Antibody Fv variants against the UPF0122 protein LCK_01291

The site on LCK_01291, a UPF0122 protein from Lactobacillaceae, posed a mixed chemical problem. A glutamate-rich helix led into a short loop of hydrophobic side chains and exposed backbone, followed by a helix bearing both charges. An antibody had to cover the nonpolar patch while compensating the surrounding polar groups for the water they lost. All structures here, like every gain, loss and tie, were estimated by computation rather than measured.

Target sequence: MNFEEKNRINGLFGFYGELLTTKQQDYLRYYFEDDYSIVEIAEAELVSRQAVSDNIKRGIDQLVKYEHVLHLQRNFEARSAIEKQVQAYIDLHYRDDETLKQLVSQLLAHEIED

Starting Fv: VH: QVQLVQSGAEVKKPGASVKVSCKASGYSFGLRSINWVRQAPGQGLEWMGWILLNTGRTDYAQKVQGRVTMTADTSTSTAYMDLRSLRSDDTAVYYCARAINSDDGKLSNVWGQGTTVTVSS VL: DIVMTQTPLSLSVTPGQPASISCKSSQSLVDDDGDNYLYWYLQKPGQPPQLLIYEASNRASGVPDRFSGSGSGTDFTLKISRVEAEDVGIYYCMQAFERPYTFGQGTKVEIK

Computed backbone of the complex, before any changes:
Amino acid sequence: MNFEEKNRINGLFGFYGELLTTKQQDYLRYYFEDDYSIVEIAEAELVSRQAVSDNIKRGIDQLVKYEHVLHLQRNFEARSAIEKQVQAYIDLHYRDDETLKQLVSQLLAHEIED
Amino acid sequence: QVQLVQSGAEVKKPGASVKVSCKASGYSFGLRSINWVRQAPGQGLEWMGWILLNTGRTDYAQKVQGRVTMTADTSTSTAYMDLRSLRSDDTAVYYCARAINSDDGKLSNVWGQGTTVTVSS
Amino acid sequence: DIVMTQTPLSLSVTPGQPASISCKSSQSLVDDDGDNYLYWYLQKPGQPPQLLIYEASNRASGVPDRFSGSGSGTDFTLKISRVEAEDVGIYYCMQAFERPYTFGQGTKVEIK
């Protein structure tokens, strides 16, 4: 799995990981966040390599399925792009308006999805 | 080729502590766990807890929670189980064990030889 | 904790005859992937336990094909097609579906 693909899956895990089973969450963290091999995970968890591989594949498939329905990652990226444009526009045209800068900073710091 | 060699037998009085060691050879470092299992004389097997060797994460059976500490020293490939406030019913053989995924894709286990702990007044 | 119940607790078997041991769990050991986290161990006299069957039906490395495991969910069976003298010992089922891992009471197998 290449770097881009791994980053994409980690992003999906950030949005949807808590919807997975506990085992799926643990295995995906080991594999994608901690960069452990299938064999290392298998020996840590008292399972076969095949059981680890199957669990990781199903966990990834579920994350992709959730994004296909909910689009939380896509919408976050689209909103983030517009927010950067707004910030750049304020910095260029309204740099002395501390109230506006504060309000936009508060908006950008908000963690809740649409 | 992985072996687990445990420390020798211990005789303790009630209220004392015991620390059992489990040294791994075969030198496969990475994310690995050691499980501790005990067996009282004439009794079945009882899982006591688990430790990840590289992170030190632990999970203990409720029956021994608060009295047990499992640690690991990755530089020496050694896991430790420290059991405190010993009672006569802690008399058992204590085993360490780990999983091995063999070259043929099948799972196996390696168990230490066991450490007999006797708690008597 | 998941309770594991073995039956029978003792077997006396004529050499060459089959043996069967049942293990029942207080809750399902199968996850969404269809994997059953049920394991069979043999403890020969004076030895540590050794793994026979992992994930309900797979023989561990080096285990003879006269040993087979079956079952899913809550009901599991270990079968020995022809018991040999080296098969004497105590058989345990264990679940690794969730911690704490738990064992059955053991089944002592003896040769007549």
């Amino acid at each position: 799995m290449n770097f881009e693909e791994k980053n994409r899956i980690n992003g999906l895990f950030g949005f949807y990981g808590e919807l997975l089973t506990t085992k799926q969450q643990d295995y995906l963290r080991y594999y994608f966040e901690d960069d452990y091999s299938i064999v290392e995970i298998a020996e840590a968890e008292l399972v076969s390599r095949q059981a680890v591989s199957d669990n990781i594949k199903r966990g990834i498939d579920q994350l992709v399925k959730y994004e296909h329905v909910l689009h939380l990652q896509r919408n976050f990226e689209a909103r983030s792009a517009i927010e950067k444009q707004v910030q750049a526009y304020i910095d260029l045209h309204y740099r002395d308006d501390e109230t506006l800068k504060q309000l936009v900073s508060q908006l950008l710091a908000h963690e809740i999805e649409d | 080729q992985v072996q687990l060699v445990q420390s020798g037998a211990e005789v303790k009085k009630p209220g004392a502590s015991v620390k059992v060691s489990c040294k791994a050879s075969g030198y496969s470092f990475g994310l690995r766990s050691i499980n501790w299992v005990r067996q009282a004389p004439g009794q079945g097997l009882e899982w006591m807890g688990w430790i990840l060797l590289n992170t030190g994460r632990t999970d203990y059976a409720q029956k021994v929670q608060g009295r047990v500490t499992m640690t690991a020293d990755t530089s020496t490939s050694t896991a430790y189980m420290d059991l405190r406030s010993l009672r006569s019913d802690d008399t058992a053989v204590y085993y360490c064990a780990r999983a091995i995924n063999s070259d043929d894709g099948k799972l196996s286990n390696v168990w230490g030889q066991g450490t007999t702990v006797t708690v008597s007044s | 904790d998941i309770v594991m119940t073995q039956t029978p607790l003792s077997l006396s078997v004529t050499p060459g005859q089959p043996a069967s041991i049942s293990c029942k769990s207080s809750q399902s050991l199968v996850d969404d992937d269809g994997d059953n986290y049920l394991y069979w161990y043999l403890q020969k006299p004076g030895q540590p336990p050794q793994l026979l069957i992992y994930e309900a039906s797979n023989r561990a490395s080096g285990v003879p094909d006269r040993f087979s495991g079956s079952g899913s969910g809550t009901d599991f069976t270990l079968k020995i097609s022809r018991v040999e003298a080296e098969d004497v010992g105590i058989y345990y089922c264990m679940q690794a579906f969730e911690r704490p891992y738990t064992f059955g009471q053991g089944t002592k197998v003896e040769i007549k």

Numbering is sequential along each chain. The prefixes H: and L: mark the antibody's heavy and light chains, and residues without a prefix belong to the target. The starting Fv served as the current lead until a variant surpassed it.

Design 1 combined H:Arg32→Gly, H:Asp103→Glu, H:Leu107→Arg and L:Asp33→Ile, and it greatly underperformed the start in silico. Originally, H:Arg32 formed a salt bridge with Glu43, H:Asp103 grazed Arg49, and H:Leu107 rested on Val47. L:Asp33 hydrogen-bonded to Asn55 and paired with Arg58. The variant could not be placed reliably on the target. Putting a charge beside Val47 may have been costly, but the four effects could not be separated.

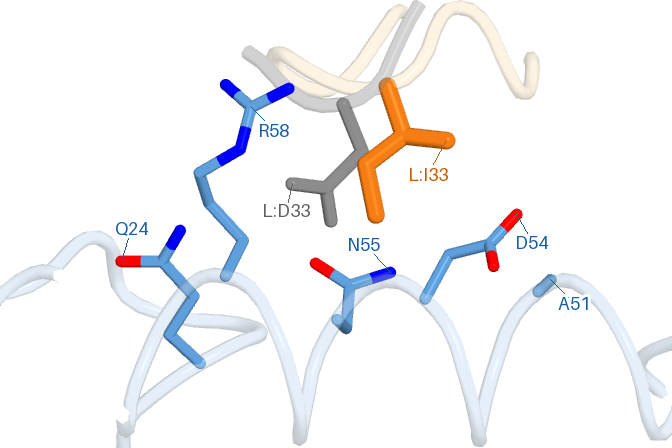
L:Asp33→Ile is shown near Asp54, Asn55 and Arg58, with the old side chain gray, the new one orange and target residues blue. These views use one predicted model apiece and draw its polar contacts as dashes; the discussion ignores those that don't recur across predictions.

Design 2, with H:Arg32→Pro, H:Leu107→Pro, L:Tyr37→Asn and L:Tyr39→His, was inferior to the start by the score. Besides the heavy-chain contacts with the acidic helix and Val47, it put at risk those of L:Tyr37, which lay against Lys23 and Val47, and L:Tyr39, which hydrogen-bonded to the Leu46 backbone. No trustworthy complex emerged. The prolines could have distorted their loops, or the smaller light-chain residues could have fallen short of the target.

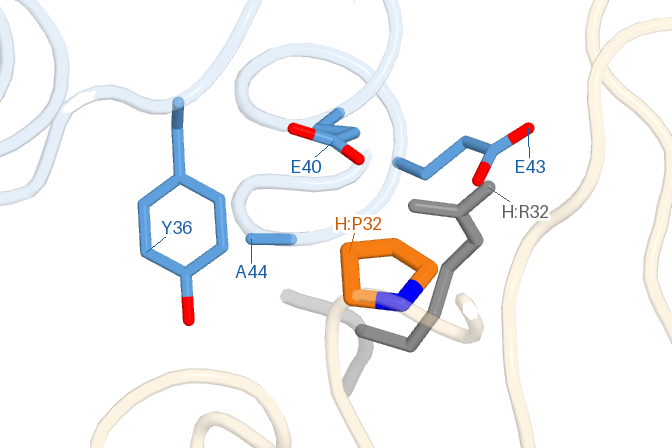
H:Arg32→Pro is shown with Tyr36, Glu40, Glu43 and Ala44.

Design 3 made the framework mutation L:Tyr54→Phe and outperformed the start in silico. Either ring sat against Ser48, so that contact did not need the hydroxyl. Elsewhere, the H:Asp103 backbone gained a hydrogen bond to Arg49, while L:Asp33 lost its salt bridge with Arg58. Removing a hydroxyl with no target partner may have eased desolvation, although the contacts gave no clear explanation. This became the current lead.

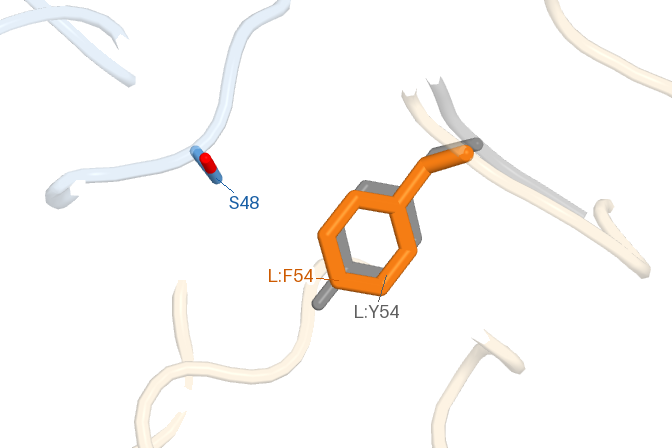
L:Tyr54→Phe appears beside Ser48.

In design 4, H:Ala99→Phe was predicted to weaken binding severely. The alanine, in CDR-H3, had set its methyl group against Leu46, and the mutant had no dependable binding mode. The likeliest reading was that this close contact left no room for an aromatic ring.

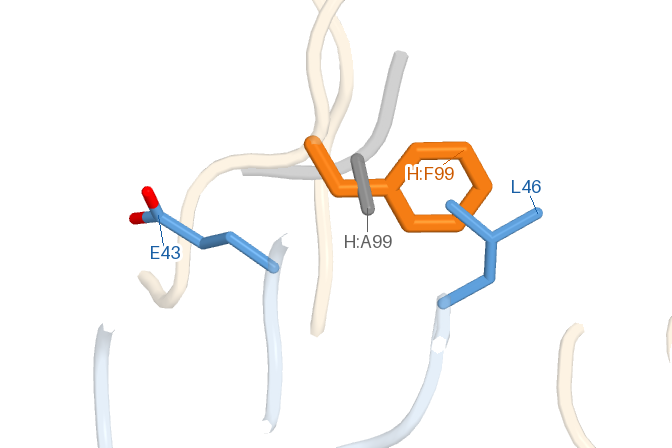
H:Ala99→Phe is drawn with Glu43 and Leu46.

Design 5 introduced H:Asn101→Phe, and the modelled interface deteriorated sharply. This CDR-H3 asparagine had hydrogen-bonded to the backbone of Val47 and Arg49, bonded to Glu43 through its own backbone, and touched Glu43, Ser48 and Arg49. With phenylalanine, the antibody's position was uncertain. The ring presumably gave up the side-chain hydrogen bonds without fitting well enough to repay them.

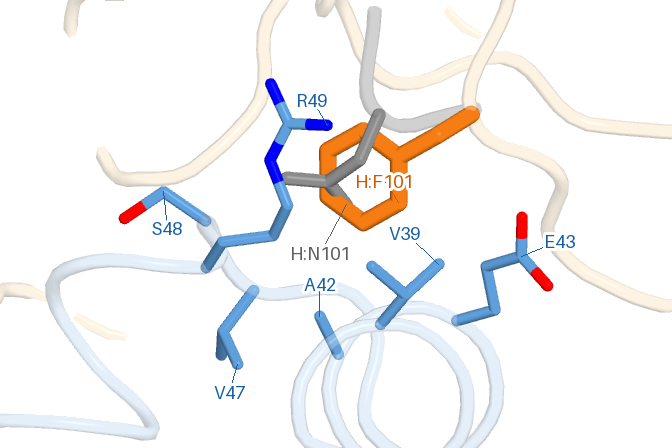
H:Asn101→Phe is shown among Glu43, Val47, Ser48 and Arg49.

Design 6, L:Arg99→Asn, was far inferior by the score. The arginine had reached from CDR-L3 to form a salt bridge with Glu45, which a short, neutral amide cannot do. The new contacts could not be assigned, but the result suggested that this charge pair was an important anchor.

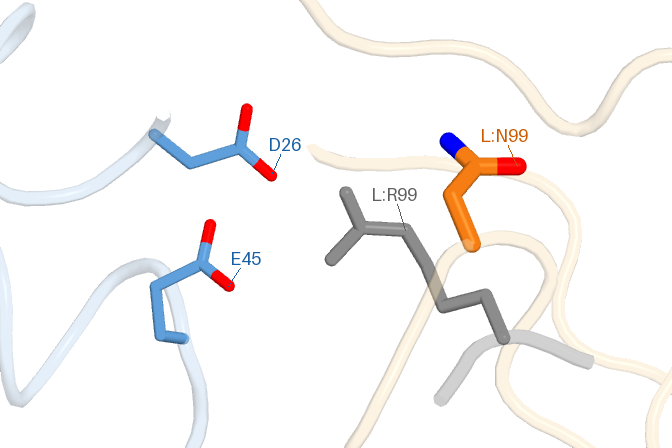
L:Arg99→Asn appears with Asp26 and Glu45.

Design 7 carried H:Arg32→Tyr, H:Arg57→Tyr, L:Phe54→Tyr and L:Arg99→Pro, and it underperformed in silico by a wide margin. It removed the arginines paired with Glu43 and Glu45, replaced another lying near Asp26 and Tyr30, and restored the hydroxyl beside Ser48. No reliable complex was obtained. Given design 6, losing L:Arg99 could have been enough, though the other mutations may have contributed.

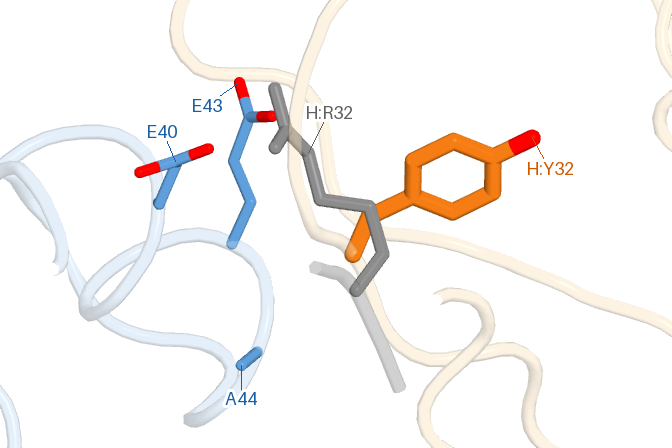
H:Arg32→Tyr is drawn beside Glu40, Glu43 and Ala44.

Design 8 made only H:Arg32→Ser and came out about level with the current lead, which was kept. The CDR-H1 arginine had leaned on Glu43 and formed a salt bridge with it, whereas serine scarcely reached it. H:Asn101 also lost its packing with Glu43, and the L:Ala96 backbone gained a hydrogen bond to Lys23. This salt bridge appeared dispensable, perhaps because H:Arg98 also paired with Glu43.

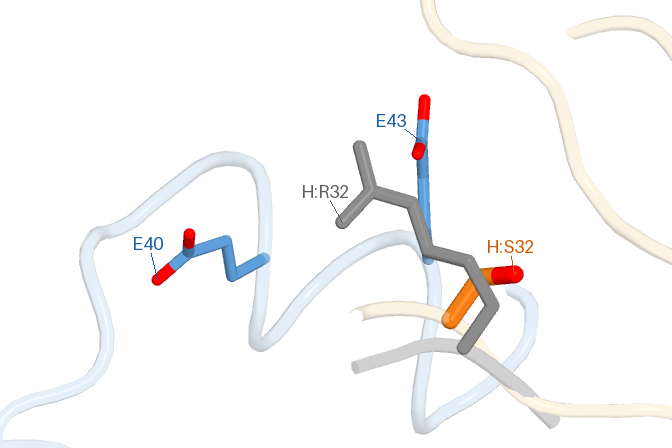
H:Arg32→Ser is shown next to Glu40 and Glu43.

With H:Arg57→Ile, design 9 was predicted to weaken binding greatly. The CDR-H2 arginine had made only glancing contact with Asp26 and Tyr30, yet the mutant could not be positioned with confidence. Those contacts did not explain so large a loss. Longer-range attraction to the acidic surface was one possibility, and an effect on loop shape was another.

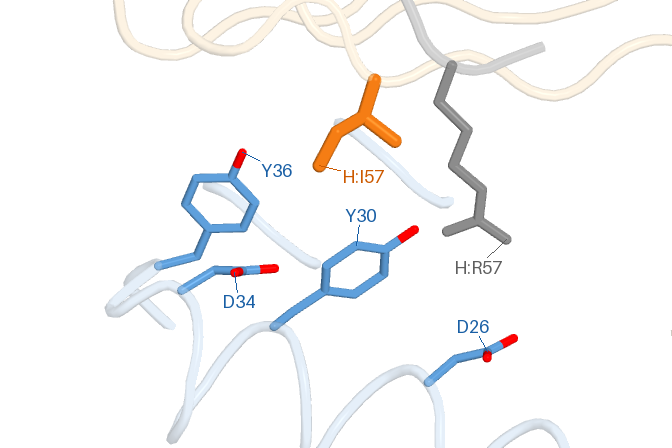
H:Arg57→Ile appears with Asp26, Tyr30, Asp34 and Tyr36.

Design 10, H:Asn101→Thr, underperformed the current lead in silico. Threonine kept the backbone hydrogen bond to Glu43 and still touched Arg49. It lost asparagine's bonds to the Val47 and Arg49 backbone, along with the packing against Glu43 and Ser48. New contacts elsewhere, including H:Leu107 with Leu46, apparently did not make up for a side chain that filled less of the site.

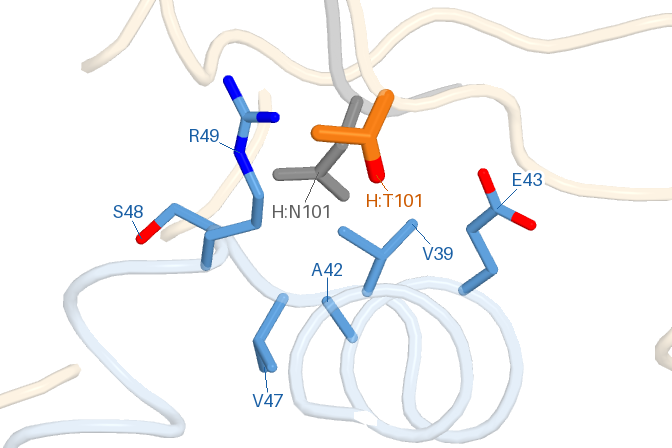
H:Asn101→Thr is drawn among Glu43, Val47, Ser48 and Arg49.

Design 11 substituted H:Asn101→Tyr and was inferior by the score. Tyrosine lay against Ala42, Glu43, Ser48 and Arg49 and retained hydrogen bonds with Glu43 and Arg49, but not with Val47. H:Arg57 gained a salt bridge with Asp26, while H:Ser102 and H:Asp103 lost their backbone bonds to Arg49. Accommodating the ring may have displaced the adjoining stretch of CDR-H3.

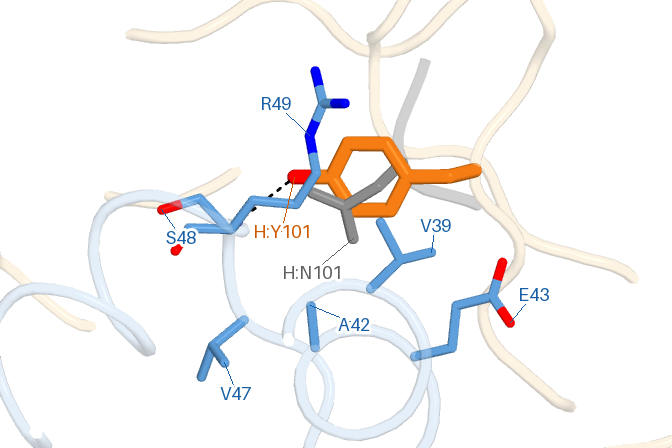
H:Asn101→Tyr is shown with Ala42, Glu43, Ser48 and Arg49.

Design 12 brought together H:Arg32→Lys, H:Gly105→Ser, H:Leu107→Tyr and L:Asp33→Ser, and the modelled interface deteriorated. H:Tyr107 kept leucine's contact with Val47, reached Ser48 and added hydrogen bonds to the Leu46 and Val47 backbone. However, H:Lys32 touched Glu43 without a salt bridge, L:Ser33 kept contact with Asp54 but not Asn55, and H:Ser105 remained peripheral. Hydrogen bonds from H:Trp50 to Ala44 and from H:Asn101 to Glu43 also disappeared. The gains on the target loop seemed to come at the expense of the grip on the acidic helix.

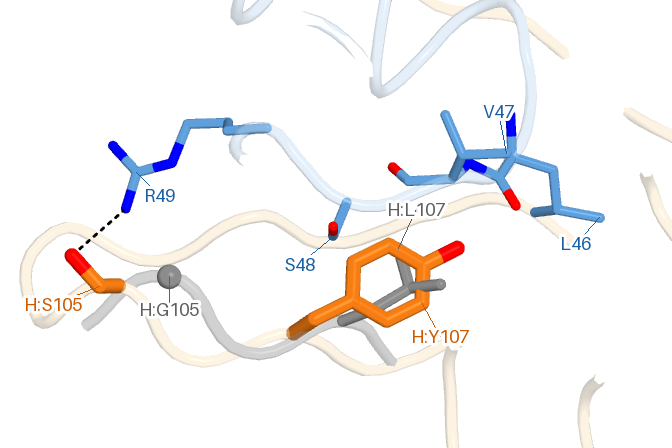
H:Leu107→Tyr and H:Gly105→Ser appear alongside Leu46, Val47, Ser48 and Arg49.

In design 13, H:Asn101→Leu underperformed heavily in silico. Leucine is close to asparagine in size, but its side chain cannot hydrogen-bond to the Val47 and Arg49 backbone. No credible bound arrangement was found, which suggested that leucine's particular shape offered no packing to replace those bonds.

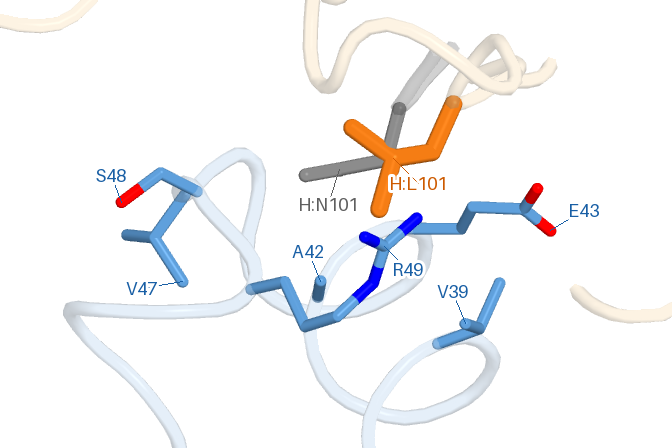
H:Asn101→Leu is drawn with Glu43, Val47, Ser48 and Arg49.

Design 14, H:Leu31→Lys, was predicted to strengthen binding. Lysine preserved this CDR-H1 position's contacts with Tyr36 and Glu40 and added a hydrogen bond to the Asp35 backbone. Nearby, H:Arg32 gained a salt bridge with Glu40 and H:Leu52 met Tyr36, although H:Asn101 lost its packing with Glu43. Lysine probably suited the spot because its methylene groups could stand in for leucine while its amine reached a polar, acidic edge. The design, which retained L:Phe54, became the current lead.

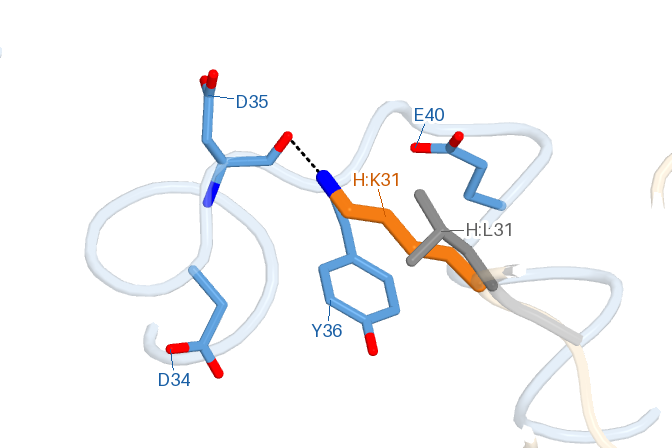
H:Leu31→Lys is shown beside Asp34, Asp35, Tyr36 and Glu40.

Design 15 combined H:Asn101→Ile, H:Asn109→Val, L:Asp33→Asn and L:Asp35→Tyr, and the modelled interface improved. Isoleucine gave up the hydrogen bonds to Val47 and Arg49 but kept the backbone bond to Glu43 and nestled against Val39, Ala42, Glu43 and Arg49. H:Ser102 and H:Asp103 lost their bonds to Arg49, and H:Val109, like the asparagine before it, only brushed Leu46.

In CDR-L1, L:Asp35 had touched Ala51 while sitting close to the like charge of Asp54. The tyrosine instead hydrogen-bonded to Asp54 and covered Gln50, Ala51 and Asp54. L:Asn33 traded contact with Asn55 for a bond to the Asp54 backbone, and L:Tyr37 gained a bond to Asn55. Relief of charge repulsion was a plausible source of the gain. Isoleucine's branching may have fitted where leucine's did not, or the light-chain changes may have masked a cost. All four mutations passed into the current lead, with none individually credited.

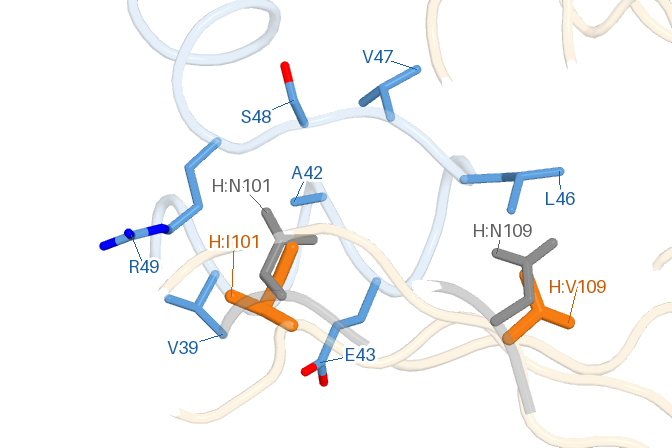
H:Asn101→Ile and H:Asn109→Val appear with Val39, Ala42, Glu43, Leu46 and Arg49.

Design 16 made H:Arg32→Tyr alone and left predicted binding essentially unchanged. Arginine had formed salt bridges with Glu40 and Glu43, whereas tyrosine simply rested on Glu43. H:Leu52 picked up contact with Ala44, and H:Ile101 lost its packing with Glu43. As with serine in design 8, the charge at this position seemed to add little, and the current lead was retained.

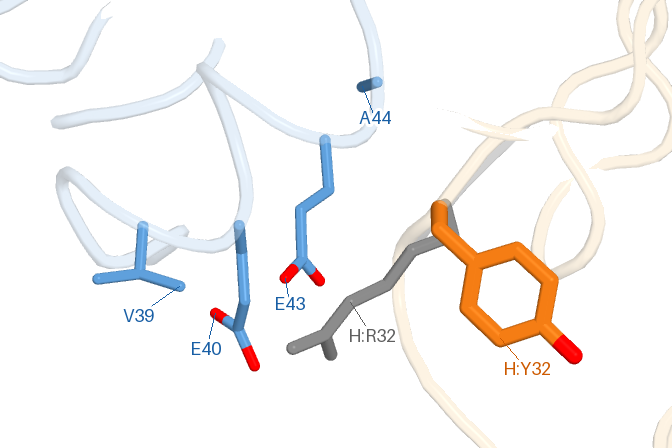
H:Arg32→Tyr is drawn with Val39, Glu40, Glu43 and Ala44.

Design 17, with H:Arg98→Ile, H:Val109→Tyr, L:Tyr35→Ser and L:Glu55→Leu, was markedly inferior by the score. H:Ile98 lost the salt bridge with Glu43 and made no lasting target contact. L:Ser35 hardly reached Ala51 and left Gln50 and Asp54 behind, while L:Leu55 exchanged hydrogen bonds to the side chain and backbone of Ser48 for contact with Val47. H:Tyr109 pressed more closely on Leu46, but H:Leu107 lost Val47 and H:Trp50 lost its bond to Ala44. New nonpolar contact appeared a poor substitute for matched polar partners, though the large loss could not be traced to one mutation.

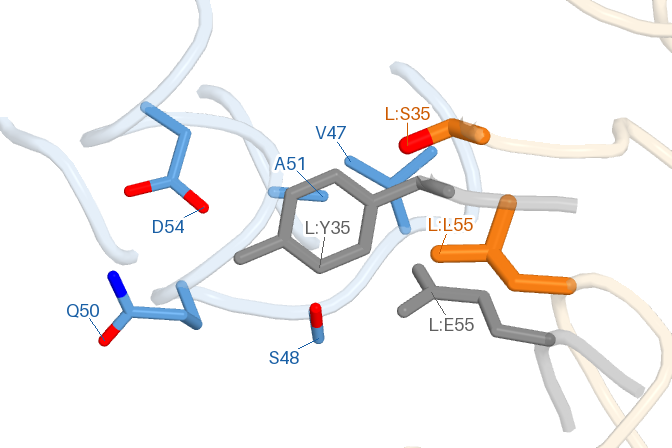
L:Glu55→Leu and L:Tyr35→Ser are shown with Val47, Ser48, Gln50, Ala51 and Asp54.

The best overall was design 15, which far outperformed the start in silico and had a confidently modelled interface. It carried H:Leu31→Lys, H:Asn101→Ile, H:Asn109→Val, L:Asp33→Asn, L:Asp35→Tyr and L:Tyr54→Phe.

Final Fv: VH: QVQLVQSGAEVKKPGASVKVSCKASGYSFGKRSINWVRQAPGQGLEWMGWILLNTGRTDYAQKVQGRVTMTADTSTSTAYMDLRSLRSDDTAVYYCARAIISDDGKLSVVWGQGTTVTVSS VL: DIVMTQTPLSLSVTPGQPASISCKSSQSLVDDNGYNYLYWYLQKPGQPPQLLIFEASNRASGVPDRFSGSGSGTDFTLKISRVEAEDVGIYYCMQAFERPYTFGQGTKVEIK

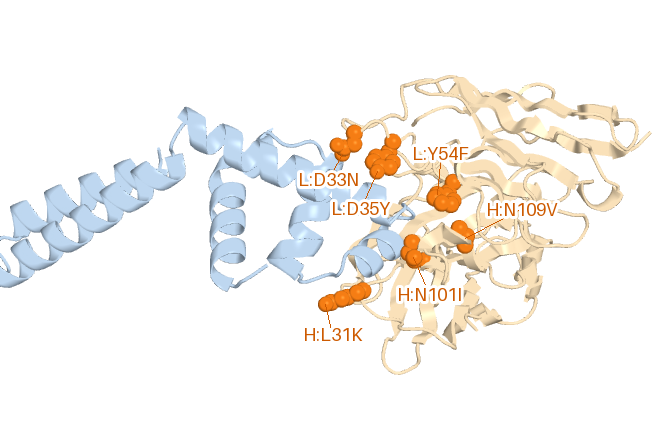
The whole final complex is shown with the target pale blue, the antibody pale orange and the side chains that differ from the start as orange spheres.

Along the target's acidic face, the predictions favored positive side chains at particular places: L:Arg99 opposite Glu45, H:Lys31 near Asp35 and Glu40, H:Arg57 despite its sparse contacts, and probably H:Arg98 opposite Glu43. H:Arg32 could give way to serine or tyrosine. Around the loop from Leu46 to Ser48, they favored a small residue at H:99 and phenylalanine over tyrosine at L:54. The best design also kept H:Leu107 on the hydrophobic patch and hydrogen bonds from H:Trp50, L:Tyr39 and L:Glu55, although none of these was tested alone.

At H:101, the predictions favored asparagine over threonine, leucine and the two aromatics tried, while isoleucine was supported only in combination. That combination also placed neutral hydrogen-bonding residues, L:Asn33 and L:Tyr35, against Asp54. The models argued against aromatic bulk at H:99 or H:101, against removing L:Arg99 or H:Arg57 and, more tentatively, against prolines in the contact loops or acidic side chains facing Asp54.